# Nanobody variants against a Haemophilus Sel1 repeat family protein

Target, a Sel1 repeat family protein from Haemophilus: MRFTKTLLTTALLGASVFSFQSTAWAIEQQKDFMLKLVPPLAERGDAKAQALLGKMYEEGVGVKQDNVKAVKWYRRAAEQGYADAQLNLGNMYVSGRGVKEDNFEAVKWYRQAAEQGNAKAQFMLGAAYLFGEGVQVNKSLAKEWLGKACDNGEKMGCEYYGKLNRGEL

Starting nanobody, numbered sequentially along its chain: EVQLVESGGGVVQPGRSLRLSCAASGFIIYPNIMSWVRQAPGKGLEWIGDIYSKDKTNYNPSLKSLVTISRDDSTNTLYLQMNSLRAEDTAIYYCAKTKSDRPGDYDLWGKGTLVTVSS

The predicted pose of the binder on its target:
């Protein structure tokens, strides 16, 4: 019967739309709950939570945006050796957000993250050697770090490694 | 040499769209706050917006519905998409690198690209 097939198709589509909406709502509620857990974990010294809290302050997600507090939490995580926080702290020093702009300090943090295999930090350290930002220009070291960044999946590392090989930099 | 170079300006008819580019050399835009600013003939500088990351932008409220700022970190390039252009959008358009957290605190400017909106 065509009515039976039509009814089943309509019910299935309705169930799919309802299920999708319920899933999206549940995911959003879970995200809100997880964000409320971050500050207590960060206060207890969890480095990943400290880095995430730093990002929350930098972006104003779940807290009022505050770059000074972002730097505070990134630094705590970075001092524990958490590579993503070391990268993000370096970025704050390059851009002068929440701290005075300081490329020398940025390179110190990028190097620590890069030595742990953080691909974006490897790219930023390579770029620092290429442009002389916080270090003396050194194209051999730039090529080495850009190559590592490329090998670790950072597209910018591949682009700049190629340009350097072709004499375009 | 550290520089910003805008392109994509020109003469365009009212109601049309235009995309401006800003290529950075000598530094990486990825960690920086980048901005678009314009100056109409005989007027002061007007802030268009800032971009902090691919997911975070701030716009001049009067222009928010007409513009979109984006960036491509792999090509080290900043973009300004402008829609429904009007004669009053005739201006020199600049990209700039923000010096600190403070809006309007720029330490590097592009040369500018002229956009003329006329028939």

Every structure and binding effect described here is computed, and none is measured.

## CDR1 against the target's helices

Does P31A make the nanobody a weaker binder? Yes, it is predicted to be weaker. Pro31 in CDR1 rests against target Asn91, Val94 and Met124, and its backbone hydrogen-bonds to target Arg97. Alanine keeps only the first two contacts, and hydrogen bonds from binder Tyr30 and Asn76 also disappear, although binder Tyr52 now meets Arg97. The proline ring may both fill space and help shape the loop.

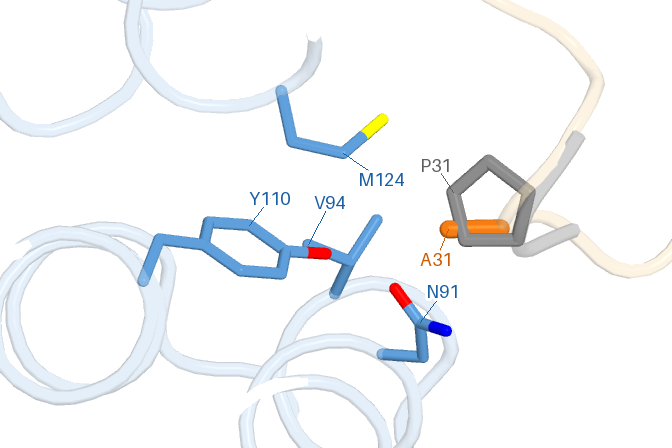
P31A beside target Asn91, Val94 and Met124, with the old side chain gray, the new one orange and target residues blue. Each close-up shows one of several predicted models, with close polar atoms joined by dashes; the discussion ignores those that don't recur across predictions.

Is binding preserved, improved or reduced following F27M and I28M? Reduced, by prediction. Binder Ile28 lies on a hydrophobic patch of target Phe123, Met124, Ala127, Phe131 and Tyr160. Methionine misses Met124, and binder Pro31 loses its backbone hydrogen bond, while position 27 stays peripheral. A flexible chain may fit the patch less snugly than a branched one, though either change could be responsible.

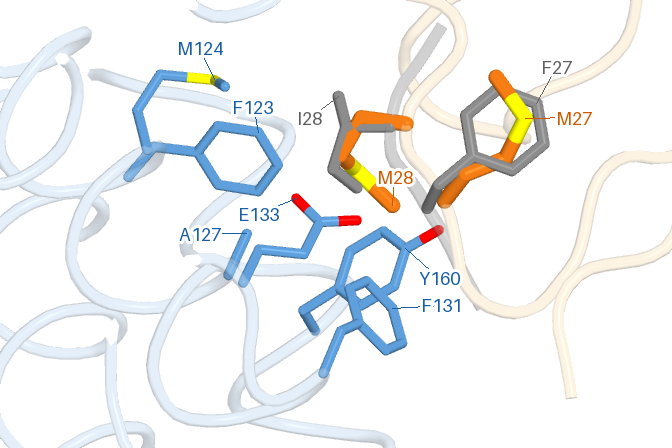
I28M and F27M with target Phe123, Met124, Phe131 and Tyr160.

Is the variant with G26F and I28Y worth pursuing? No, it is predicted to bind far worse. In the parent, the best design so far, Gly26 only grazes target Phe131 and Glu133, while Ile28 covers the hydrophobic patch. The variant cannot be placed reliably, so crowding by the two aromatic rings is only a guess.

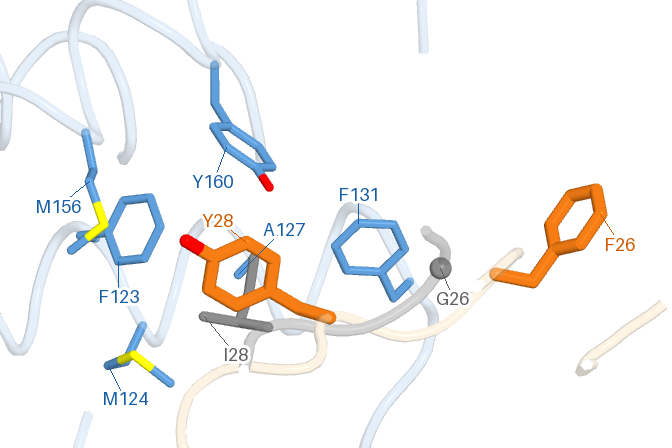
I28Y and G26F with target Phe123, Met124, Phe131 and Tyr160.

Do Y30F and D101N confer improved recognition of the target? No, modelled recognition worsens. Without its hydroxyl, binder residue 30 cannot hydrogen-bond to target Asn91, and it also leaves target Met156. In CDR3, Asp101 bonds to target Asn67 and the backbone of target Gly98, whereas asparagine merely skims the surface. Both sets of polar contacts may matter.

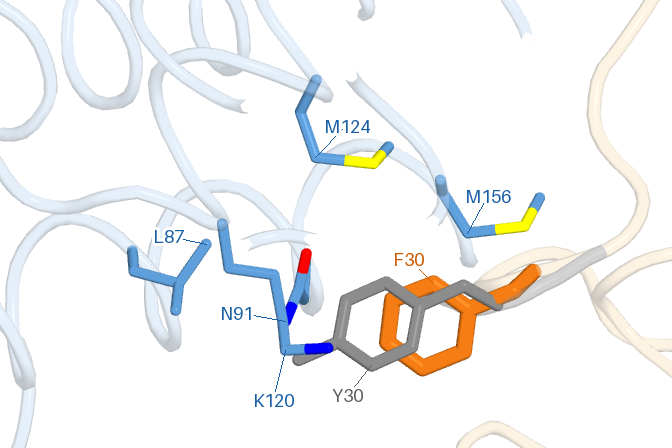
Y30F with target Asn91, Lys120, Met124 and Met156.

Might the design with P31T and K99L be expected to bind more poorly? Yes, far poorer binding is expected. It gives up the well-packed Pro31 ring and the charge of CDR3 Lys99, which lies loosely near target Glu101. No dependable binding geometry emerges to show which loss matters more.

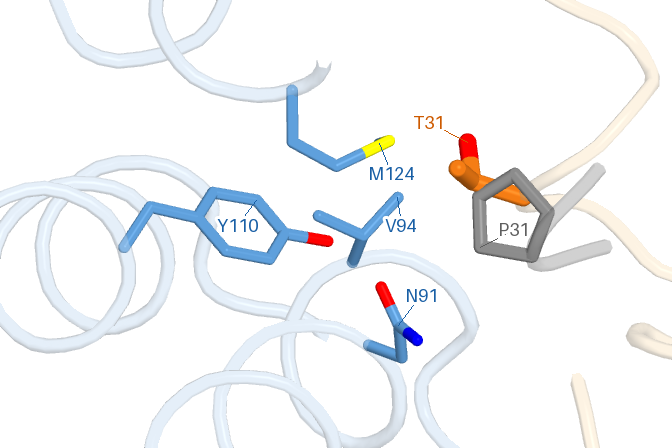
P31T with target Asn91, Val94, Tyr110 and Met124.

Are I28V and N32S a gain-of-affinity pair? Yes, predicted affinity improves, and this design becomes the parent. Binder Val28 keeps target Phe123, Met124, Ala127 and Tyr160, releasing only Phe131. Binder Asn32 brushes target Val94 and Ser95, while serine makes no lasting contact. A compact branched residue seems sufficient for the patch, but the contacts do not explain the gain.

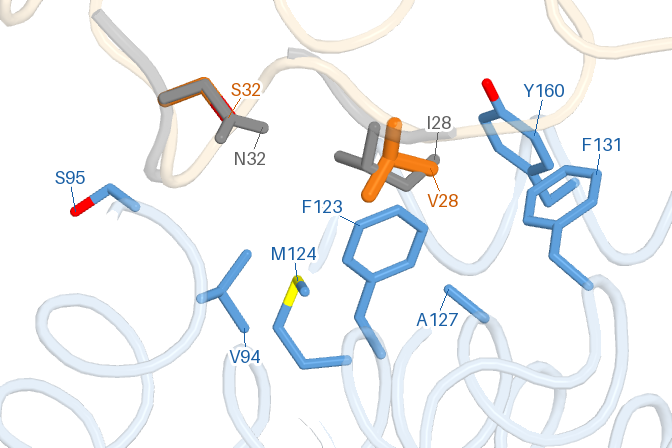
I28V and N32S with target Val94, Ser95, Phe123, Met124 and Tyr160.

## The surface around target Asn91 and Val94

Does P31Q weaken the binder? Yes, greatly, according to the prediction. Glutamine still reaches target Asn91 and Met124 but loses Val94. Next door, binder Tyr30 loses its hydrogen bond and packing with Asn91, along with its contact with target Lys120. A long polar side chain here appears to unsettle its neighbor.

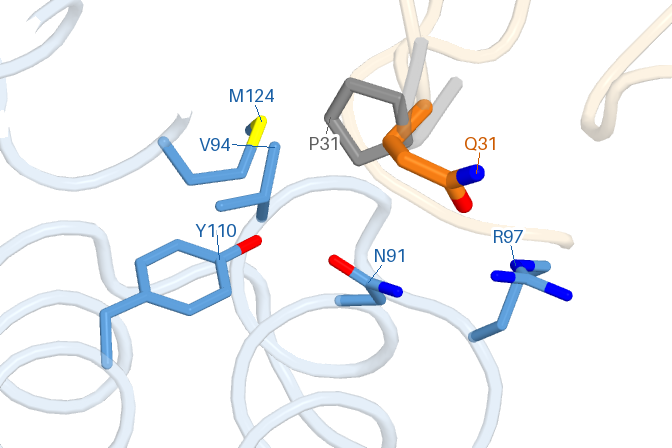
P31Q with target Asn91, Val94, Arg97 and Met124.

What happens to binding following P31A and K99R? It is predicted to fall. Binder Ala31 again misses target Met124, and binder Tyr30 lets go of target Asn91, though binder Ile33 gains target Ser95. Arg99 in CDR3 stays as peripheral as the lysine. The resemblance to P31A alone suggests that the alanine is the cause.

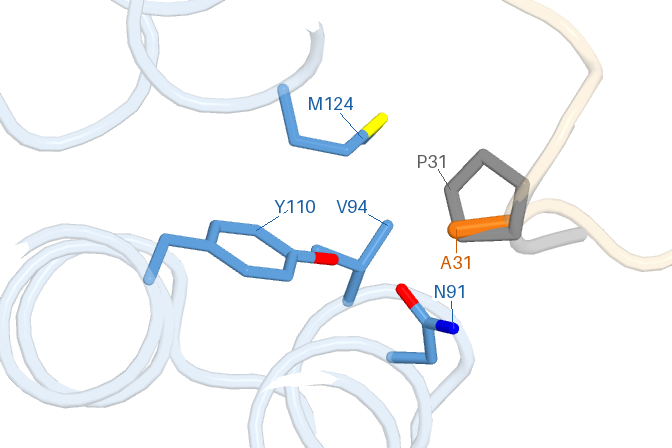
P31A with target Asn91, Val94, Tyr110 and Met124.

Is the design with Y30T and P31L worth taking further? No, its computed binding is far worse. The parent's Tyr30 and Pro31 together cover target Asn91, Val94, Lys120, Met124 and Met156. Threonine is probably too short to stand in for tyrosine, and leucine lacks proline's backbone constraint, but the modelled complex is too uncertain to confirm either idea.

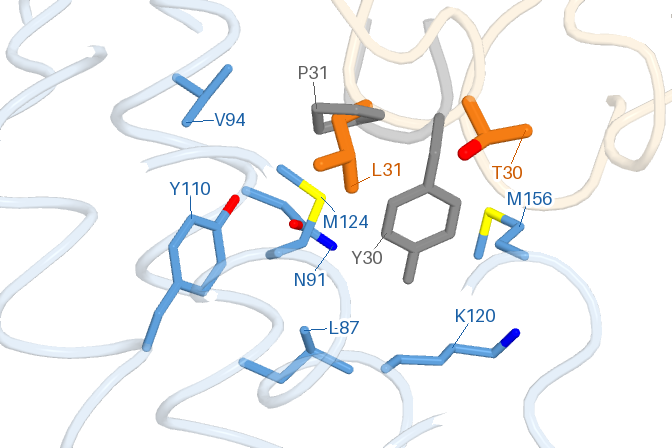
P31L and Y30T laid onto the parent's pose, with target Asn91, Val94, Lys120 and Met124.

Do P31M and K56Y improve recognition? No, predicted recognition worsens sharply. Besides replacing Pro31, this design removes CDR2 Lys56, which lies against target Glu59. It finds no convincing position on the target. Losing the ring, or a positive charge beside an acidic residue, could each contribute.

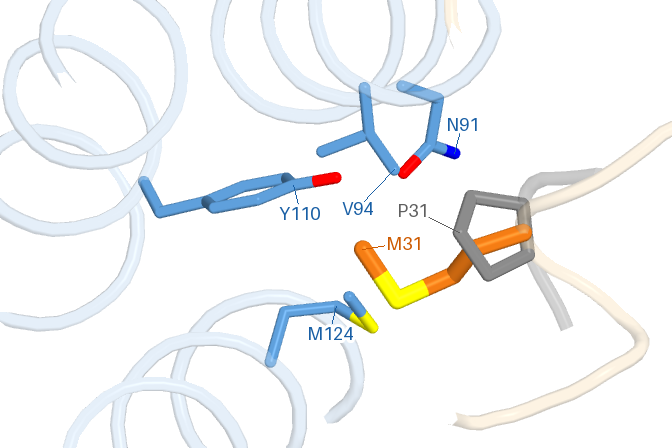
P31M laid onto the parent's pose, with target Asn91, Val94 and Met124.

## The edges near target Phe131, Glu133 and Gly96

Might G26Y with S100F be expected to bind more poorly? No, binding should be similar, and the parent stays. Tyr26 in CDR1 hardly reaches target Phe131 and Glu133, and Phe100 in CDR3 only grazes target Gly96. Binder Tyr30 loses its packing against target Asn91 at no clear cost. Both new rings seem to bury too little surface to help.

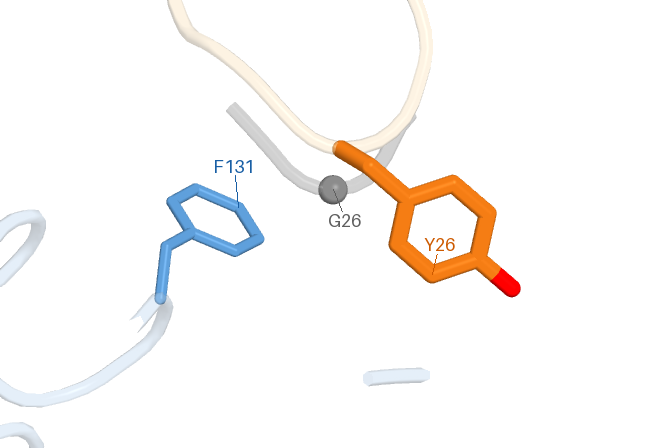
G26Y with target Phe131.

Do G26L and V28L bring a gain in affinity? No, they reduce predicted affinity. Both leucines contact target Phe131, and binder Lys97 gains a salt bridge to target Glu101. However, binder Tyr30 loses packing with target Asn91 and Met156, and binder Pro31 with target Met124. Extra bulk at one end of CDR1 may shift the more valuable residues farther along.

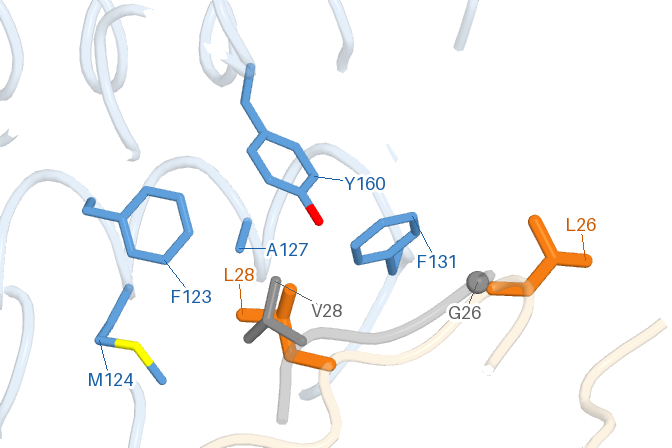
V28L and G26L with target Phe123, Met124, Phe131 and Tyr160.

Does S32R make for a weaker binder? Not weaker; it is predicted to be stronger, in fact, and is carried forward. Where binder Ser32 has no stable partner, arginine forms a salt bridge with target Glu133. Its reach and positive charge apparently outweigh two lost contacts, binder Tyr30 with target Lys120 and binder Lys56 with target Glu59.

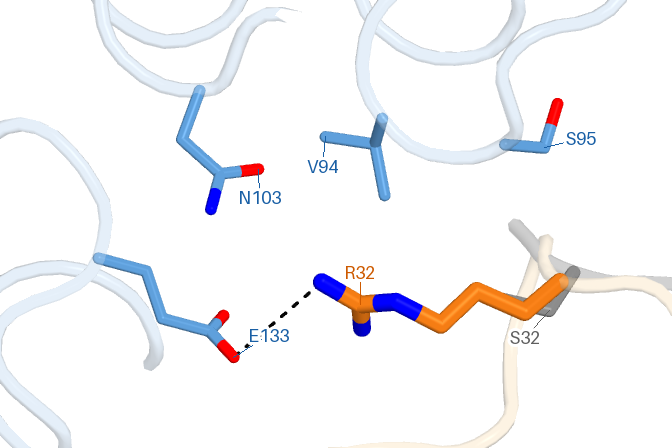
S32R with target Val94, Ser95, Asn103 and Glu133.

Is binding preserved, improved or reduced following S100Q? Reduced, in the model. Like serine, glutamine at this CDR3 position only skims target Ser95 and Gly96, and it approaches target Lys100 and Glu101 without engaging them. Binder Ser74 even gains a contact with target Lys155, so the contacts leave the decline unexplained.

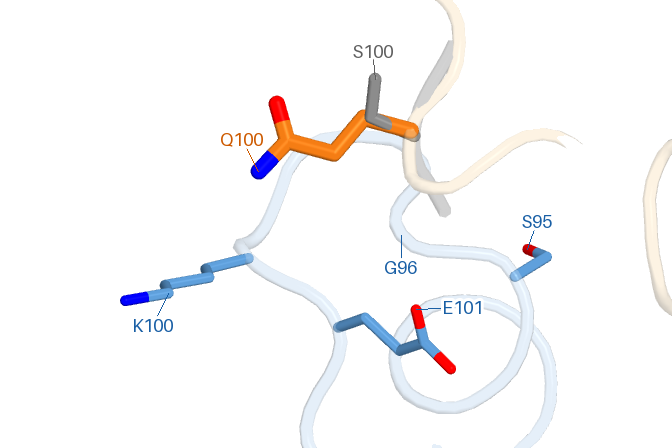
S100Q with target Ser95, Gly96, Lys100 and Glu101.

## From target Glu58 and Glu59 to Asn91

Is the variant with S53R and T98K worth pursuing? Yes, it is predicted to bind better, and both changes pass into the parent. Ser53 in CDR2 has no steady partner, but arginine lies against target Glu59 and forms a salt bridge with it. Binder Tyr52 also gains target Arg97. CDR3 position 98 makes no lasting contact before or after, so the new charge pair is the likelier cause, though it is not tested alone.

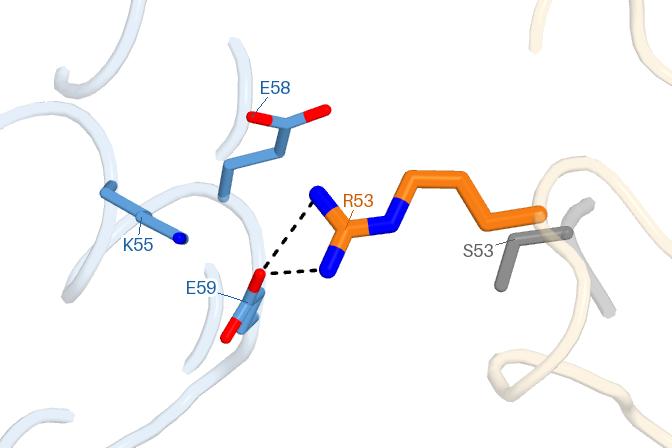
S53R with target Lys55, Glu58 and Glu59.

Do P31A and K99R confer improved recognition on this parent? No, predicted recognition is about the same, and neither is kept. Binder Ala31 holds only target Asn91, binder Arg99 stays peripheral, and binder Asp101 loses hydrogen bonds to target Gly96 and Gly98. Unlike in the earlier alanine designs, binder Tyr30 keeps its hydrogen bond to Asn91. That bond, or the added salt bridges, may explain why the pair is now tolerated.

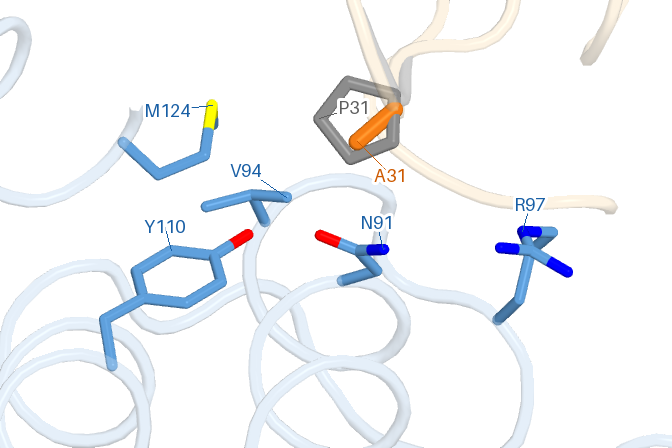
P31A with target Asn91, Val94, Arg97 and Met124.

Might the Y52E variant bind more poorly? No, similar binding is expected, and the parent is retained. Tyr52 in CDR2 rests against target Glu58 and Arg97. Glutamate makes a salt bridge with Arg97 but brings its negative charge close to Glu58, so attraction and repulsion plausibly cancel.

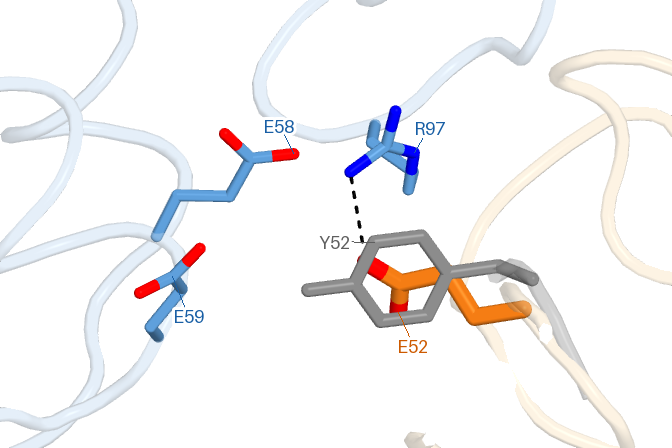
Y52E with target Glu58, Glu59 and Arg97.

Is P31L a gain-of-affinity change? No, it greatly reduces predicted affinity. Leucine touches target Asn91 and Met124 but not Val94. Binder Tyr30 loses its hydrogen bond to Asn91, and binder Val28 trades target Phe123 and Met124 for Phe131. The larger side chain seems to push CDR1 out of place, and the few new contacts do not compensate.

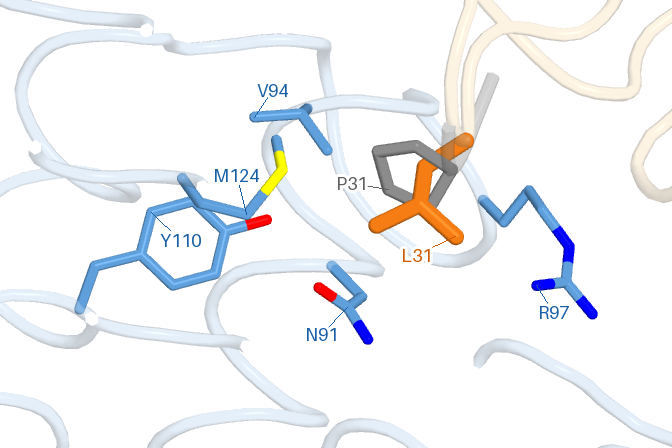
P31L with target Asn91, Val94, Arg97 and Met124.

## The whole interface

The best design carries I28V, S53R, T98K and Arg32, reached through N32S and then S32R. It is predicted to bind far better than the start, with a confidently modelled interface.

Its sequence: EVQLVESGGGVVQPGRSLRLSCAASGFVIYPRIMSWVRQAPGKGLEWIGDIYRKDKTNYNPSLKSLVTISRDDSTNTLYLQMNSLRAEDTAIYYCAKKKSDRPGDYDLWGKGTLVTVSS

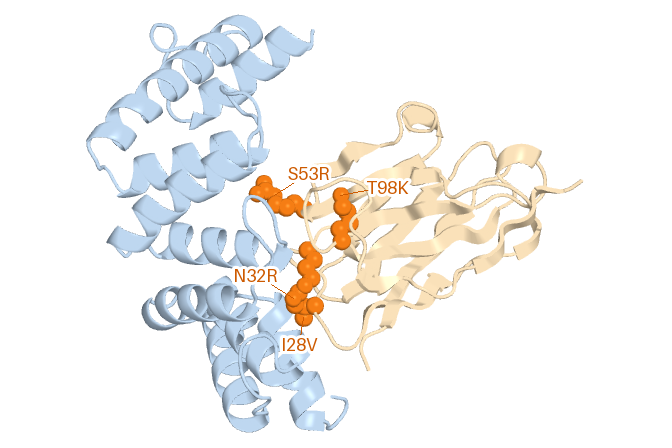
The final complex, with the target pale blue, the binder pale orange and side chains that differ from the start as orange spheres.

What does this target want from a binder? The predictions favor a closely fitted CDR1. That means a compact, branched hydrophobic residue such as valine at binder position 28, against target Phe123, Met124, Ala127 and Tyr160. It also means tyrosine at 30, hydrogen-bonded to target Asn91, and proline at 31, against target Asn91, Val94 and Met124. In CDR3, aspartate at 101 supplies hydrogen bonds to target Asn67 and Gly98. The preferences at 28, 30 and 101 rest on paired changes and are less certain.

Around this core, the predictions favor long, positive side chains that reach acidic partners: binder Arg32 for target Glu133 and, probably, binder Arg53 for target Glu59. They disfavor designs with methionine, leucine or tyrosine at binder position 28, glutamine at 100, or anything but proline at 31, where only alanine is ever tolerated, and only in the best design. Aromatic rings at 26 and 100 offer no predicted gain, nor does a salt bridge that places a like charge beside target Glu58.